The target is a YlbF family regulator from a Bacillota bacterium.

Target sequence: MSVKEKAKDLALSIKESEEFRNLKSAEARLSLDPGAQDLLLELKQKQHRILLAQQTGQQIQEAEIKAIEQLQTQLKLNTTLQALQKAQGELEKLMQEVNETIARELAQ

Starting antibody Fv, with heavy (H:) and light (L:) chains each numbered sequentially: VH: QVQLQESGPGLVKPSETLSLTCSISGVSVSSGLWSWIRQSPGKGLEWIGYIYGGGNPNYNPSLKSRLTISVDTSKNQFSLKITSVTAADTAVYYCASDRVMLLGALAYWGQGTPVTVSS VL: EIVLTQSPATLSVSPGGRASLSCRASQSVKPFLSWYQQKPGQAPRLVIYGSSNLATDISPRFSGSRSGTDFNLTISRMQSGDFAVYFCQQIYKLPRTFGQGTKLEIK

The two are predicted to dock like this:
């Protein structure tokens, strides 16, 4: 079996993992939660404004910093977004373990 | 679910162009902030630049005249070119991206690709 | 450009102990400072963002704080996986900059 074929088998195993299934479930939950979607959109818009201020050399206003901090607090309290963040983190941890295993085996 | 992976030659001759590609899966390259970071024993972690979606890139001024960061939406990739390389460009190169909820903090990293500039 | 000065360069802590790492910015970065953990042969991993917010799936033994331009990362009840190099990064002004790192090693 080629390296490419083994990589495809690994990807299939990852898709069958609990971590991957939890991520798909959390994404589906988000798709049904307009309040959570609105929080993410507002946070993304704030990110855009921060990036624009950096590009133009403008100072970010204290009122906008306070608004960002309030959004972060709302994000931490939103259970749909908590589930998504947890699932993303668990899958990232799985992927890190896979990469570490590969690196360790190559270094032997 | 966002995955980043760097690719490109590990050895580049002085005065030539270093060219790296970051392949992205799990999300569209058009909808994120994509960064290049490098790490060397002499300079530690150094921000090279970023590109936001399909917009104009922003470069570290110390490297700006030699840098090109670009996006290929058809391949879902973004790339880095550094012209006229010297030994000072020897480093491990990372592509990285924020997670939207983290306001630009780099939550997603590739595994890194070492690049050596040597004759 | 904004310089981030990390101290100490190396910190020795016994397992189960408490570590406190410092990052000082040469000018205000507002709360836009992040902390990353890096183990040998690995990419950095986000630990703290926005000066004090715990990143996803990071133990609450980690905490971050800010006082003006001084930022601290505190790790309580040190475990074997916490011994690594830690970097701070600011994203308030371009160019984005990193501190030079603090190596946290077993005493």
């Amino acid at each position: 079996m080629s390296v490419k074929e083994k990589a495809k088998d690994l990807a299939l195993s990852i898709k069958e993992s609990e971590e991957f299934r939890n991520l798909k479930s959390a994404e589906a939950r988000l798709s049904l939660d307009p309040g959570a979607q609105d929080l993410l959109l507002e946070l993304k818009q704030k990110q855009h404004r921060i990036l624009l201020a950096q590009q133009t050399g403008q100072q970010i206003q204290e009122a906008e910093i306070k608004a960002i901090e309030q959004l972060q607090t709302q994000l931490k309290l939103n259970t749909t977004l908590q589930a998504l963040q947890k699932a993303q983190g668990e899958l990232e941890k799985l992927m890190q373990e896979v990469n570490e295993t590969i690196a360790r085996e190559l270094a032997q | 679910q966002v995955q980043l992976q760097e690719s490109g030659p590990g050895l580049v001759k002085p005065s030539e162009t270093l060219s790296l590609t970051c392949s992205i899966s799990g999300v569209s390259v058009s909808s994120g902030l994509w960064s290049w970071i490098r790490q060397s024993p002499g300079k530690g972690l150094e921000w090279i630049g970023y590109i936001y979606g399909g917009g104009n890139p922003n470069y570290n001024p110390s490297l700006k005249s030699r840098l090109t960061i670009s996006v290929d939406t058809s391949k879902n990739q973004f790339s880095l070119k550094i012209t006229s390389v010297t030994a000072a460009d020897t480093a491990v190169y990372y592509c990285a991206s924020d997670r939207v909820m983290l306001l630009g903090a780099l939550a997603y990293w590739g595994q890194g690709t070492p690049v050596t500039v040597s004759s | 450009e904004i310089v981030l000065t990390q101290s100490p360069a190396t910190l020795s802590v016994s397992p189960g102990g408490r570590a406190s790492l410092s990052c000082r910015a040469s000018q205000s970065v507002k709360p836009f400072l992040s902390w990353y953990q890096q183990k040998p042969g690995q990419a950095p991993r986000l630990v703290i963002y926005g000066s004090s917010n715990l990143a996803t799936d990071i133990s609450p033994r980690f905490s971050g704080s800010r006082s003006g331009t001084d930022f601290n990362l505190t790790i309580s009840r040190m475990q074997s996986g916490d011994f690594a190099v830690y970097f701070c990064q600011q994203i308030y002004k371009l160019p984005r900059t990193f501190g030079q790192g603090t190596k946290l090693e077993i005493k």

All structures and outcomes below are computed predictions, and none has been measured.

The first candidate puts tryptophan in place of H:Tyr50, serine in place of H:Asp98 and phenylalanine in place of L:Leu94. It ranks far worse than the starting design, which remains the incumbent. Originally, H:Asp98 hydrogen-bonds to target Gln47, and the other two residues lie beside target Gln54. Larger rings may crowd that spot, but the variant has no reliable pose to inspect.

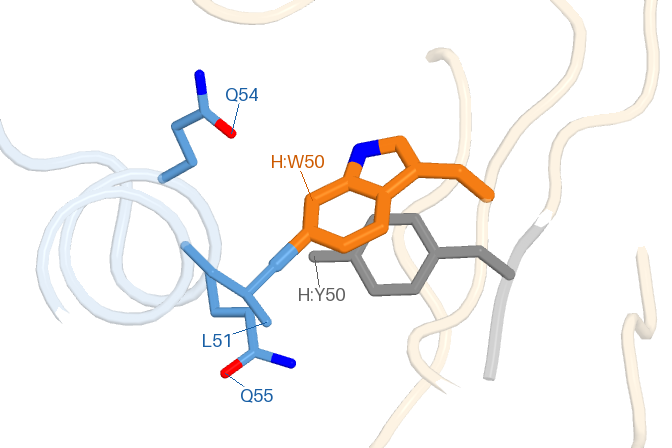
Tryptophan in place of H:Tyr50 near target Leu51, Gln54 and Gln55, with the old side chain gray, the new orange and the target blue. In every panel, a dashed line is a polar contact in that particular model; the description keeps to bonds found in a majority of the models.

Isoleucine in place of H:Leu103 comes with methionine in place of L:Leu94. Predicted affinity decreases sharply. The heavy-chain leucine rests against target Ile68 and Gln72, the light-chain one against target Gln54. Both replacements are hydrophobic, so shape may matter here, although the new complex is too uncertain to show how.

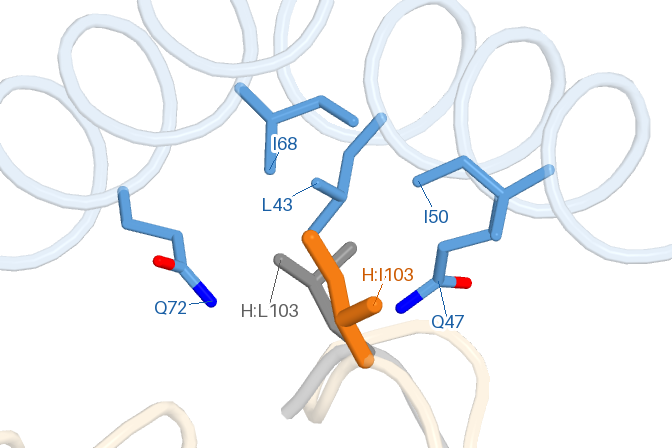
Isoleucine in place of H:Leu103, near target Ile68 and Gln72.

With leucine in place of H:Met101 and tyrosine in place of L:Lys30, predicted affinity is essentially unchanged. Leucine keeps methionine's contacts with target Leu40, Leu75 and Gln85 but loses Leu43 and a backbone hydrogen bond to Gln72. Tyrosine trades a salt bridge with target Glu62 for packing, and still meets Ile65. Neither substitution is kept.

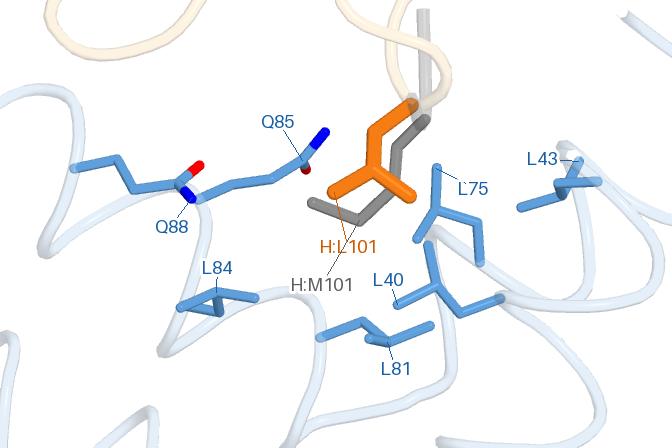
Leucine in place of H:Met101, among target Leu40, Leu43, Leu75 and Gln85.

Leucine in place of H:Gly104 accompanies tyrosine in place of L:Lys30. Predicted affinity increases greatly, and both enter the incumbent. Glycine only grazes target Gln47, whereas leucine extends from CDR-H3 onto Gln47, Ile50 and Leu51. Tyrosine again covers target Glu62 and Ile65, while target Gln47 switches its hydrogen bond from H:Asp98 to the H:Val100 backbone. Filling a hydrophobic gap plausibly drives the gain, though neither substitution is tested alone.

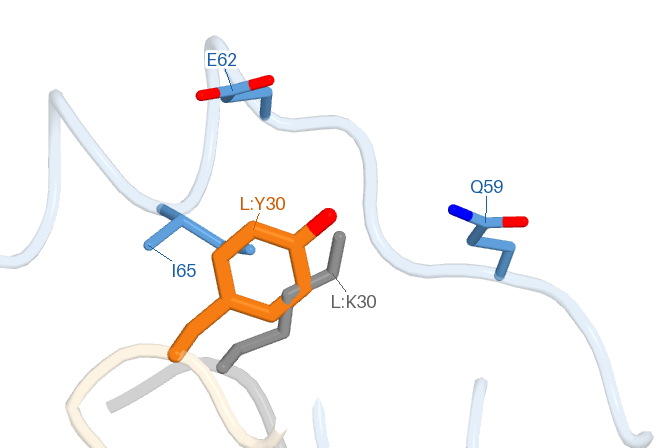
Tyrosine in place of L:Lys30, near target Gln59, Glu62 and Ile65.

A candidate with leucine in place of H:Asn58 and valine in place of H:Leu102 ranks about level with the incumbent, which stays. H:Leu58 meets target Gln55 as asparagine does, and H:Val102 remains marginal to target Gln85. Elsewhere, H:Leu103 regains target Ile68 while H:Met101 loses its backbone bond to target Gln72, changes that may offset each other.

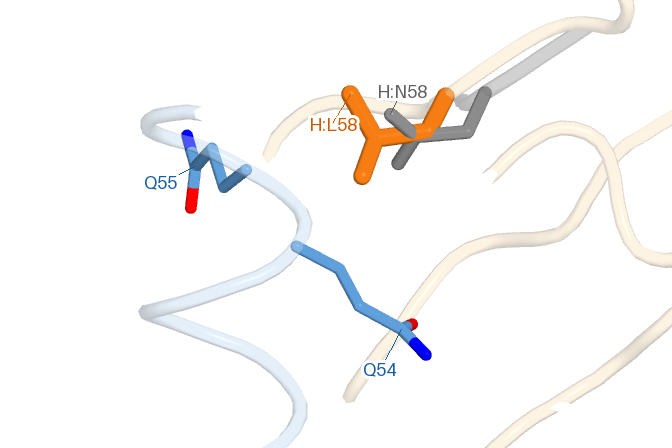
Leucine in place of H:Asn58, beside target Gln54 and Gln55.

Histidine in place of H:Tyr108, together with methionine in place of L:Tyr30, is expected to hurt badly. Histidine gives up tyrosine's hydrogen bond and most of its contact with target Glu92, and L:Arg96 loses a bond to target Gln54. Methionine still reaches target Glu62 and Ile65, but may cover them less well than a flat ring. Either site could be responsible.

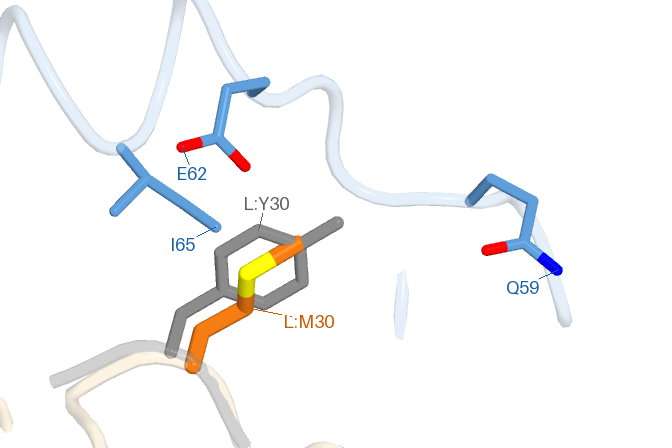
Methionine in place of L:Tyr30, near target Glu62 and Ile65.

Next come serine in place of H:Tyr50 and arginine in place of L:Tyr30. The pair ranks much worse. Serine loses the ring's contact with target Leu51. Arginine restores a salt bridge to target Glu62 and retains Ile65, yet this does not rescue the candidate. Aromatic surface at one or both positions seems more valuable than the charge pair.

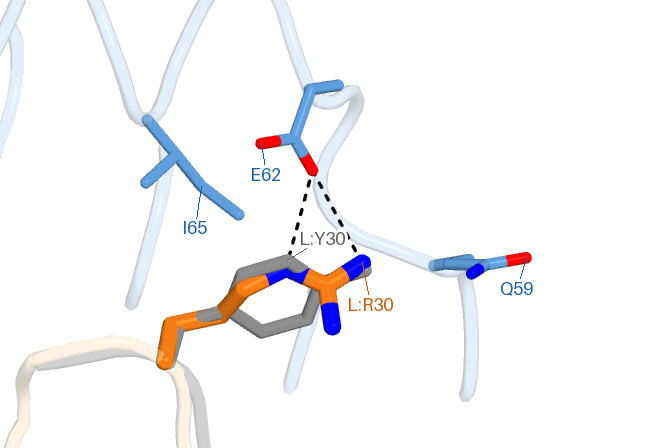
Arginine in place of L:Tyr30, near target Glu62 and Ile65.

Proline in place of H:Val100 and phenylalanine in place of H:Leu104 leave predicted affinity about the same, and neither is adopted. Proline loses valine's contacts with target Leu40, Leu43 and Lys44, along with the backbone bond to Gln47. Phenylalanine covers target Gln47, Ile50 and Leu51 just as leucine does. The contacts do not explain why the losses cost so little.

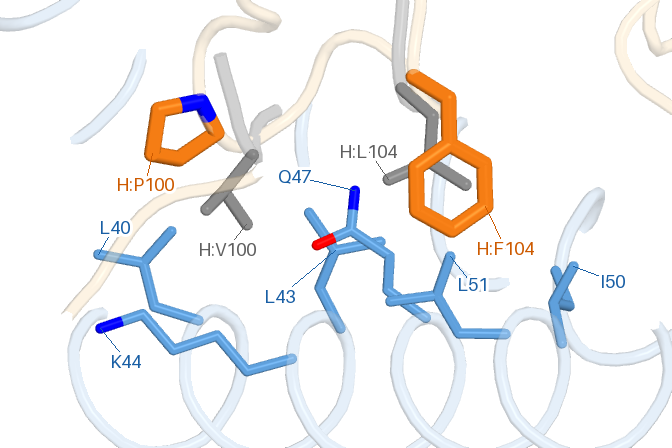
Phenylalanine in place of H:Leu104 and proline in place of H:Val100, near target Leu43, Lys44, Gln47 and Ile50.

With phenylalanine in place of H:Leu102 and serine in place of framework residue L:Tyr49, the ranking hardly moves and the incumbent stands. Phenylalanine makes fuller contact with target Gln85, while serine drops tyrosine's faint contacts with target Gln72, Lys76 and Gln85. L:Thr56 gains a hydrogen bond to target Gln85, but H:Met101 loses target Leu43 and its Gln72 bond, suggesting an even trade.

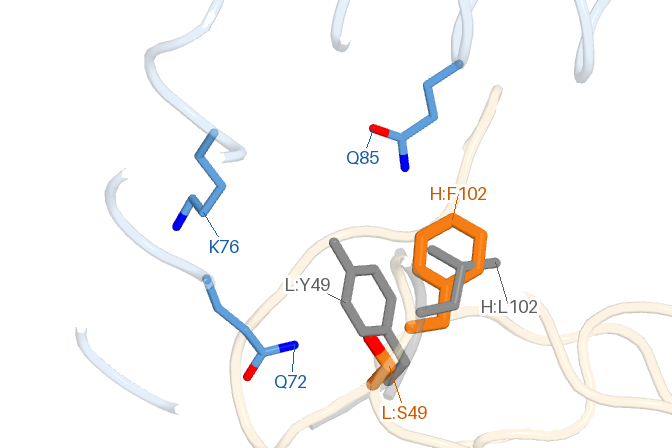
Phenylalanine in place of H:Leu102 and serine in place of L:Tyr49, near target Gln72, Lys76 and Gln85.

Arginine in place of L:Phe32, arginine in place of L:Lys93 and methionine in place of L:Leu94 are expected to give a much weaker binder. In the incumbent, L:Phe32 lies against target Ile50 and Ile65, and the other two sit by target Gln54. A charge would probably suit those isoleucines poorly, but the variant cannot be placed with confidence.

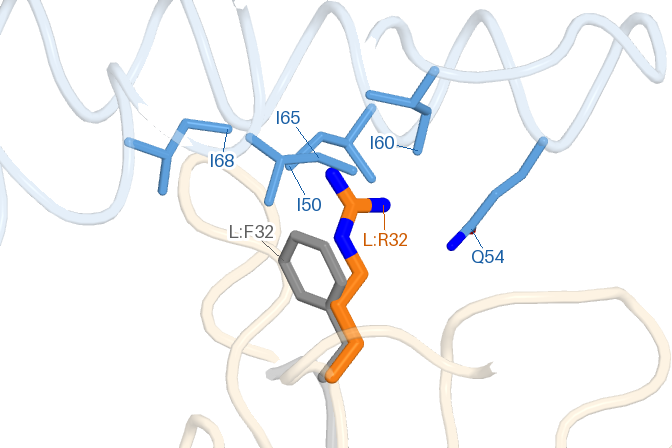
Arginine in place of L:Phe32, overlaid on the incumbent's pose near target Ile50, Ile60 and Ile65.

Glutamine in place of H:Tyr52 is paired with isoleucine in place of H:Val100. Predicted affinity holds roughly steady, and the incumbent is retained. Glutamine exchanges ring contacts with target His48 and Leu51 for a hydrogen bond to Gln55. Isoleucine keeps target Leu43, Lys44 and the backbone bond to Gln47, but loses Leu40. Both positions appear fairly tolerant.

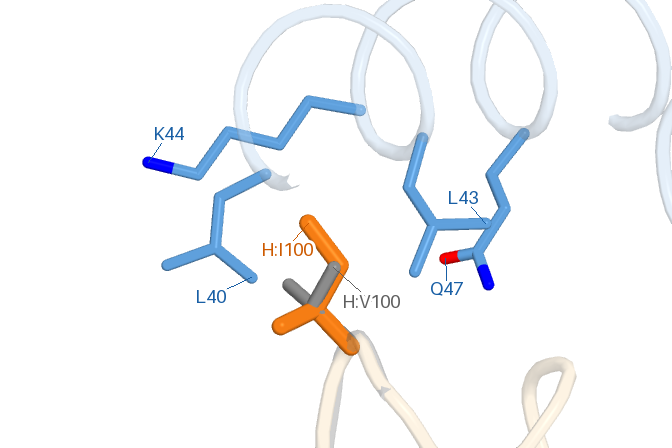
Isoleucine in place of H:Val100, near target Leu40, Leu43, Lys44 and Gln47.

The candidate carrying leucine in place of L:Tyr49 and methionine in place of L:Leu94 ranks far worse. No dependable binding geometry emerges. L:Tyr49 only skims the target, and serine was tolerated there, so suspicion falls on disturbing L:Leu94 against target Gln54. Every candidate replacing that leucine has fared badly, though always alongside other substitutions.

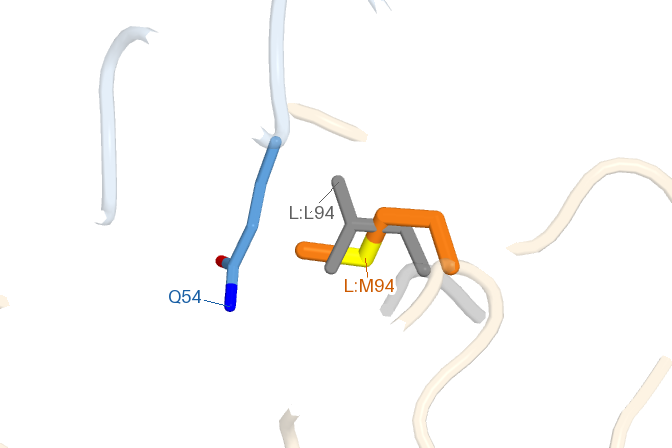
Methionine in place of L:Leu94, overlaid on the incumbent's pose beside target Gln54.

Arginine in place of L:Phe32 now joins glycine in place of L:Asn53. Predicted affinity decreases steeply. Glycine removes the side chain that hydrogen-bonds to target Lys76, and arginine replaces the ring covering target Ile50 and Ile65. The new pose is unresolved, but the result again suggests that this patch prefers a nonpolar partner.

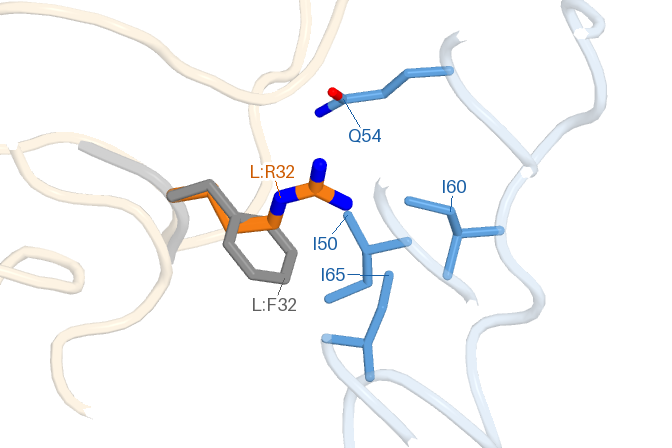
Arginine in place of L:Phe32, superimposed on the incumbent's pose near target Ile50, Gln54 and Ile65.

Glutamate in place of H:Leu33 plus tyrosine in place of H:Arg99 is expected to hurt. Glutamate retains little of leucine's contact with target Leu51. Tyrosine preserves the hydrogen bond and packing with target Gln88 but forfeits the salt bridge to Glu92. The cost may come from a charge beside a hydrophobic residue, or from fitting a bulky ring into CDR-H3.

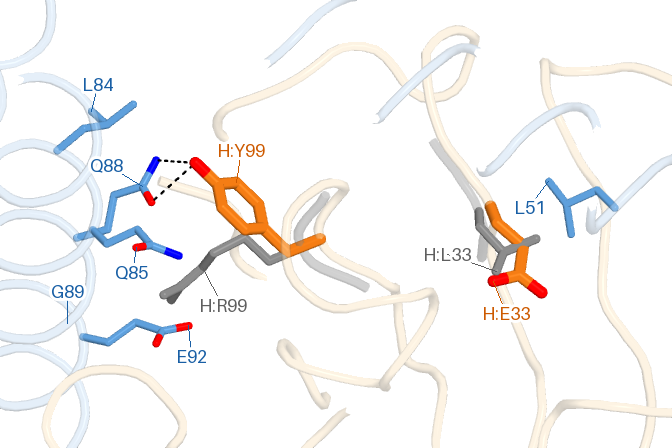
Tyrosine in place of H:Arg99 and glutamate in place of H:Leu33, with target Leu51, Gln88 and Glu92.

With phenylalanine in place of H:Tyr52 and valine in place of H:Leu104, the design is expected to be a far weaker binder. Its contacts cannot be assigned reliably. H:Tyr52, which meets target His48 and Leu51, has already tolerated glutamine. Valine is therefore the likelier cause, perhaps too short to span target Gln47, Ile50 and Leu51 as leucine and phenylalanine do.

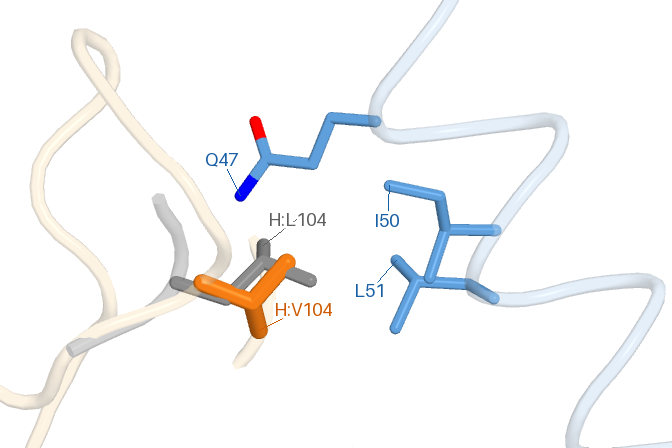
Valine in place of H:Leu104, near target Gln47, Ile50 and Leu51.

Glycine in place of H:Arg99 and aspartate in place of L:Asn53 rank on a par with the incumbent and are not carried forward. Glycine abandons target Gln88 and Glu92, while aspartate turns the hydrogen bond with target Lys76 into a salt bridge. Either the new pairing compensates, or arginine contributes less than its contacts suggest.

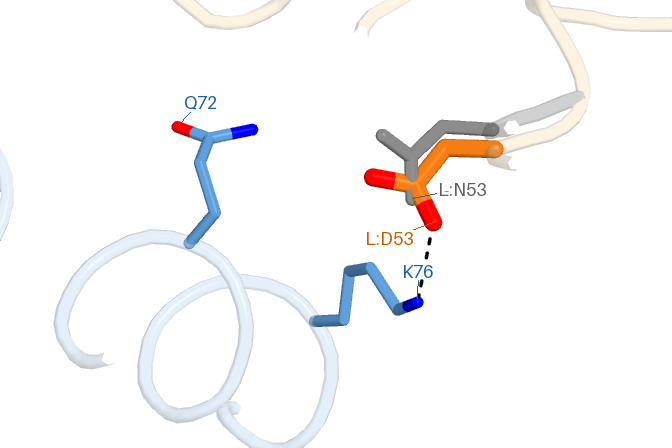
Aspartate in place of L:Asn53, near target Gln72 and Lys76.

Glutamine in place of H:Leu33 comes with asparagine in place of H:Arg99. Predicted affinity increases, making this the incumbent. Asparagine keeps the hydrogen bond to target Gln88 without the Glu92 salt bridge. Glutamine only brushes target Leu51, which H:Leu104 also releases. These losses do not explain the gain, though compared with glutamate and tyrosine, neutral amides seem to suit this pair of positions.

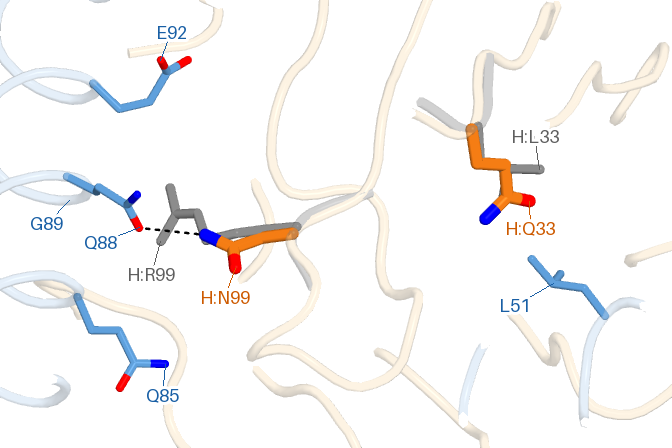
Asparagine in place of H:Arg99 and glutamine in place of H:Leu33, with target Leu51, Gln88 and Glu92.

Asparagine in place of H:Gly53, phenylalanine in place of L:Pro31 and tryptophan in place of L:Arg96 together rank better, and all are kept. Phenylalanine adds target Ile68 to proline's contacts with Ile65 and Glu69. Where arginine scarcely reaches target Leu51 and Gln54, tryptophan presses against the former and hydrogen-bonds to the latter. Asparagine makes a faint new contact with target His48, and H:Leu104 regains target Leu51. Broader hydrophobic coverage is a plausible cause, but individual contributions are unknown.

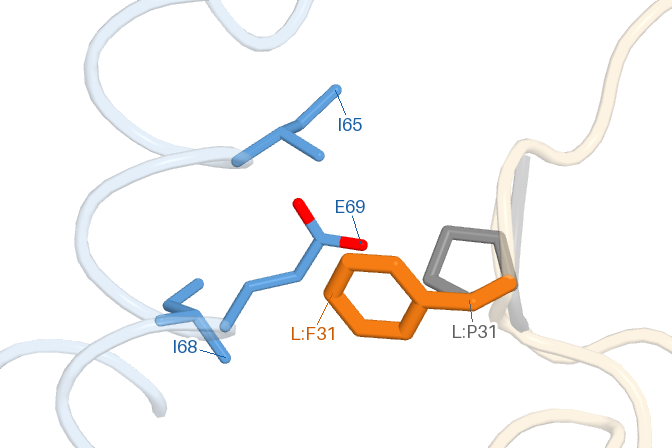
Phenylalanine in place of L:Pro31, near target Ile65, Ile68 and Glu69.

The best design overall carries H:Gln33, H:Asn53, H:Asn99, H:Leu104, L:Tyr30, L:Phe31 and L:Trp96. It ranks far better than the start, and its interface is predicted with confidence.

Final sequence: VH: QVQLQESGPGLVKPSETLSLTCSISGVSVSSGQWSWIRQSPGKGLEWIGYIYNGGNPNYNPSLKSRLTISVDTSKNQFSLKITSVTAADTAVYYCASDNVMLLLALAYWGQGTPVTVSS VL: EIVLTQSPATLSVSPGGRASLSCRASQSVYFFLSWYQQKPGQAPRLVIYGSSNLATDISPRFSGSRSGTDFNLTISRMQSGDFAVYFCQQIYKLPWTFGQGTKLEIK

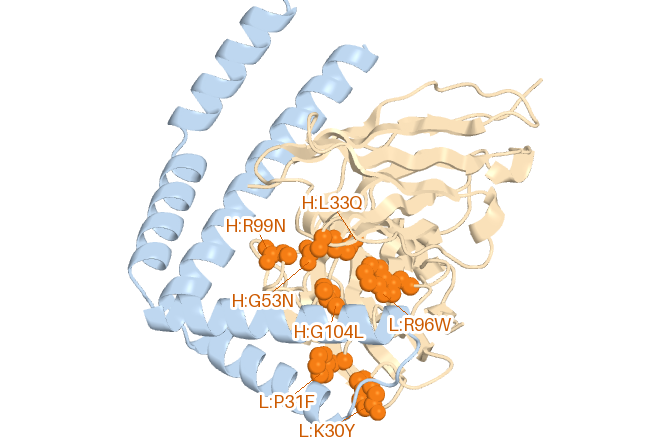
The final complex, with the target pale blue, the binder pale orange and side chains differing from the start as orange spheres.

The predictions favor broad nonpolar coverage of this target's helices. Around target Leu51, that means a large hydrophobic residue such as H:Leu104, supported by the rings of H:Tyr50 and L:Trp96. Aromatic L:Tyr30, L:Phe31 and L:Phe32 together cover target Ile50, Ile65 and Ile68. H:Met101 occupies the cluster of target Leu40, Leu75, Leu81 and Leu84, where leucine also seems acceptable.

Polar partners complete the modelled interface: H:Asn99 for target Gln88, L:Asn53 or aspartate for target Lys76, and backbone hydrogen bonds for target Gln47 and Gln54. Salt bridges to target Glu62 and Glu92 appear dispensable.

The predictions argue against shrinking H:Leu104, putting arginine in place of L:Phe32, or replacing L:Leu94, L:Tyr30 or H:Tyr50. Glutamate in place of H:Gln33 and histidine in place of H:Tyr108 are also suspect. Each of these preferences is inferred from substitutions made in combination.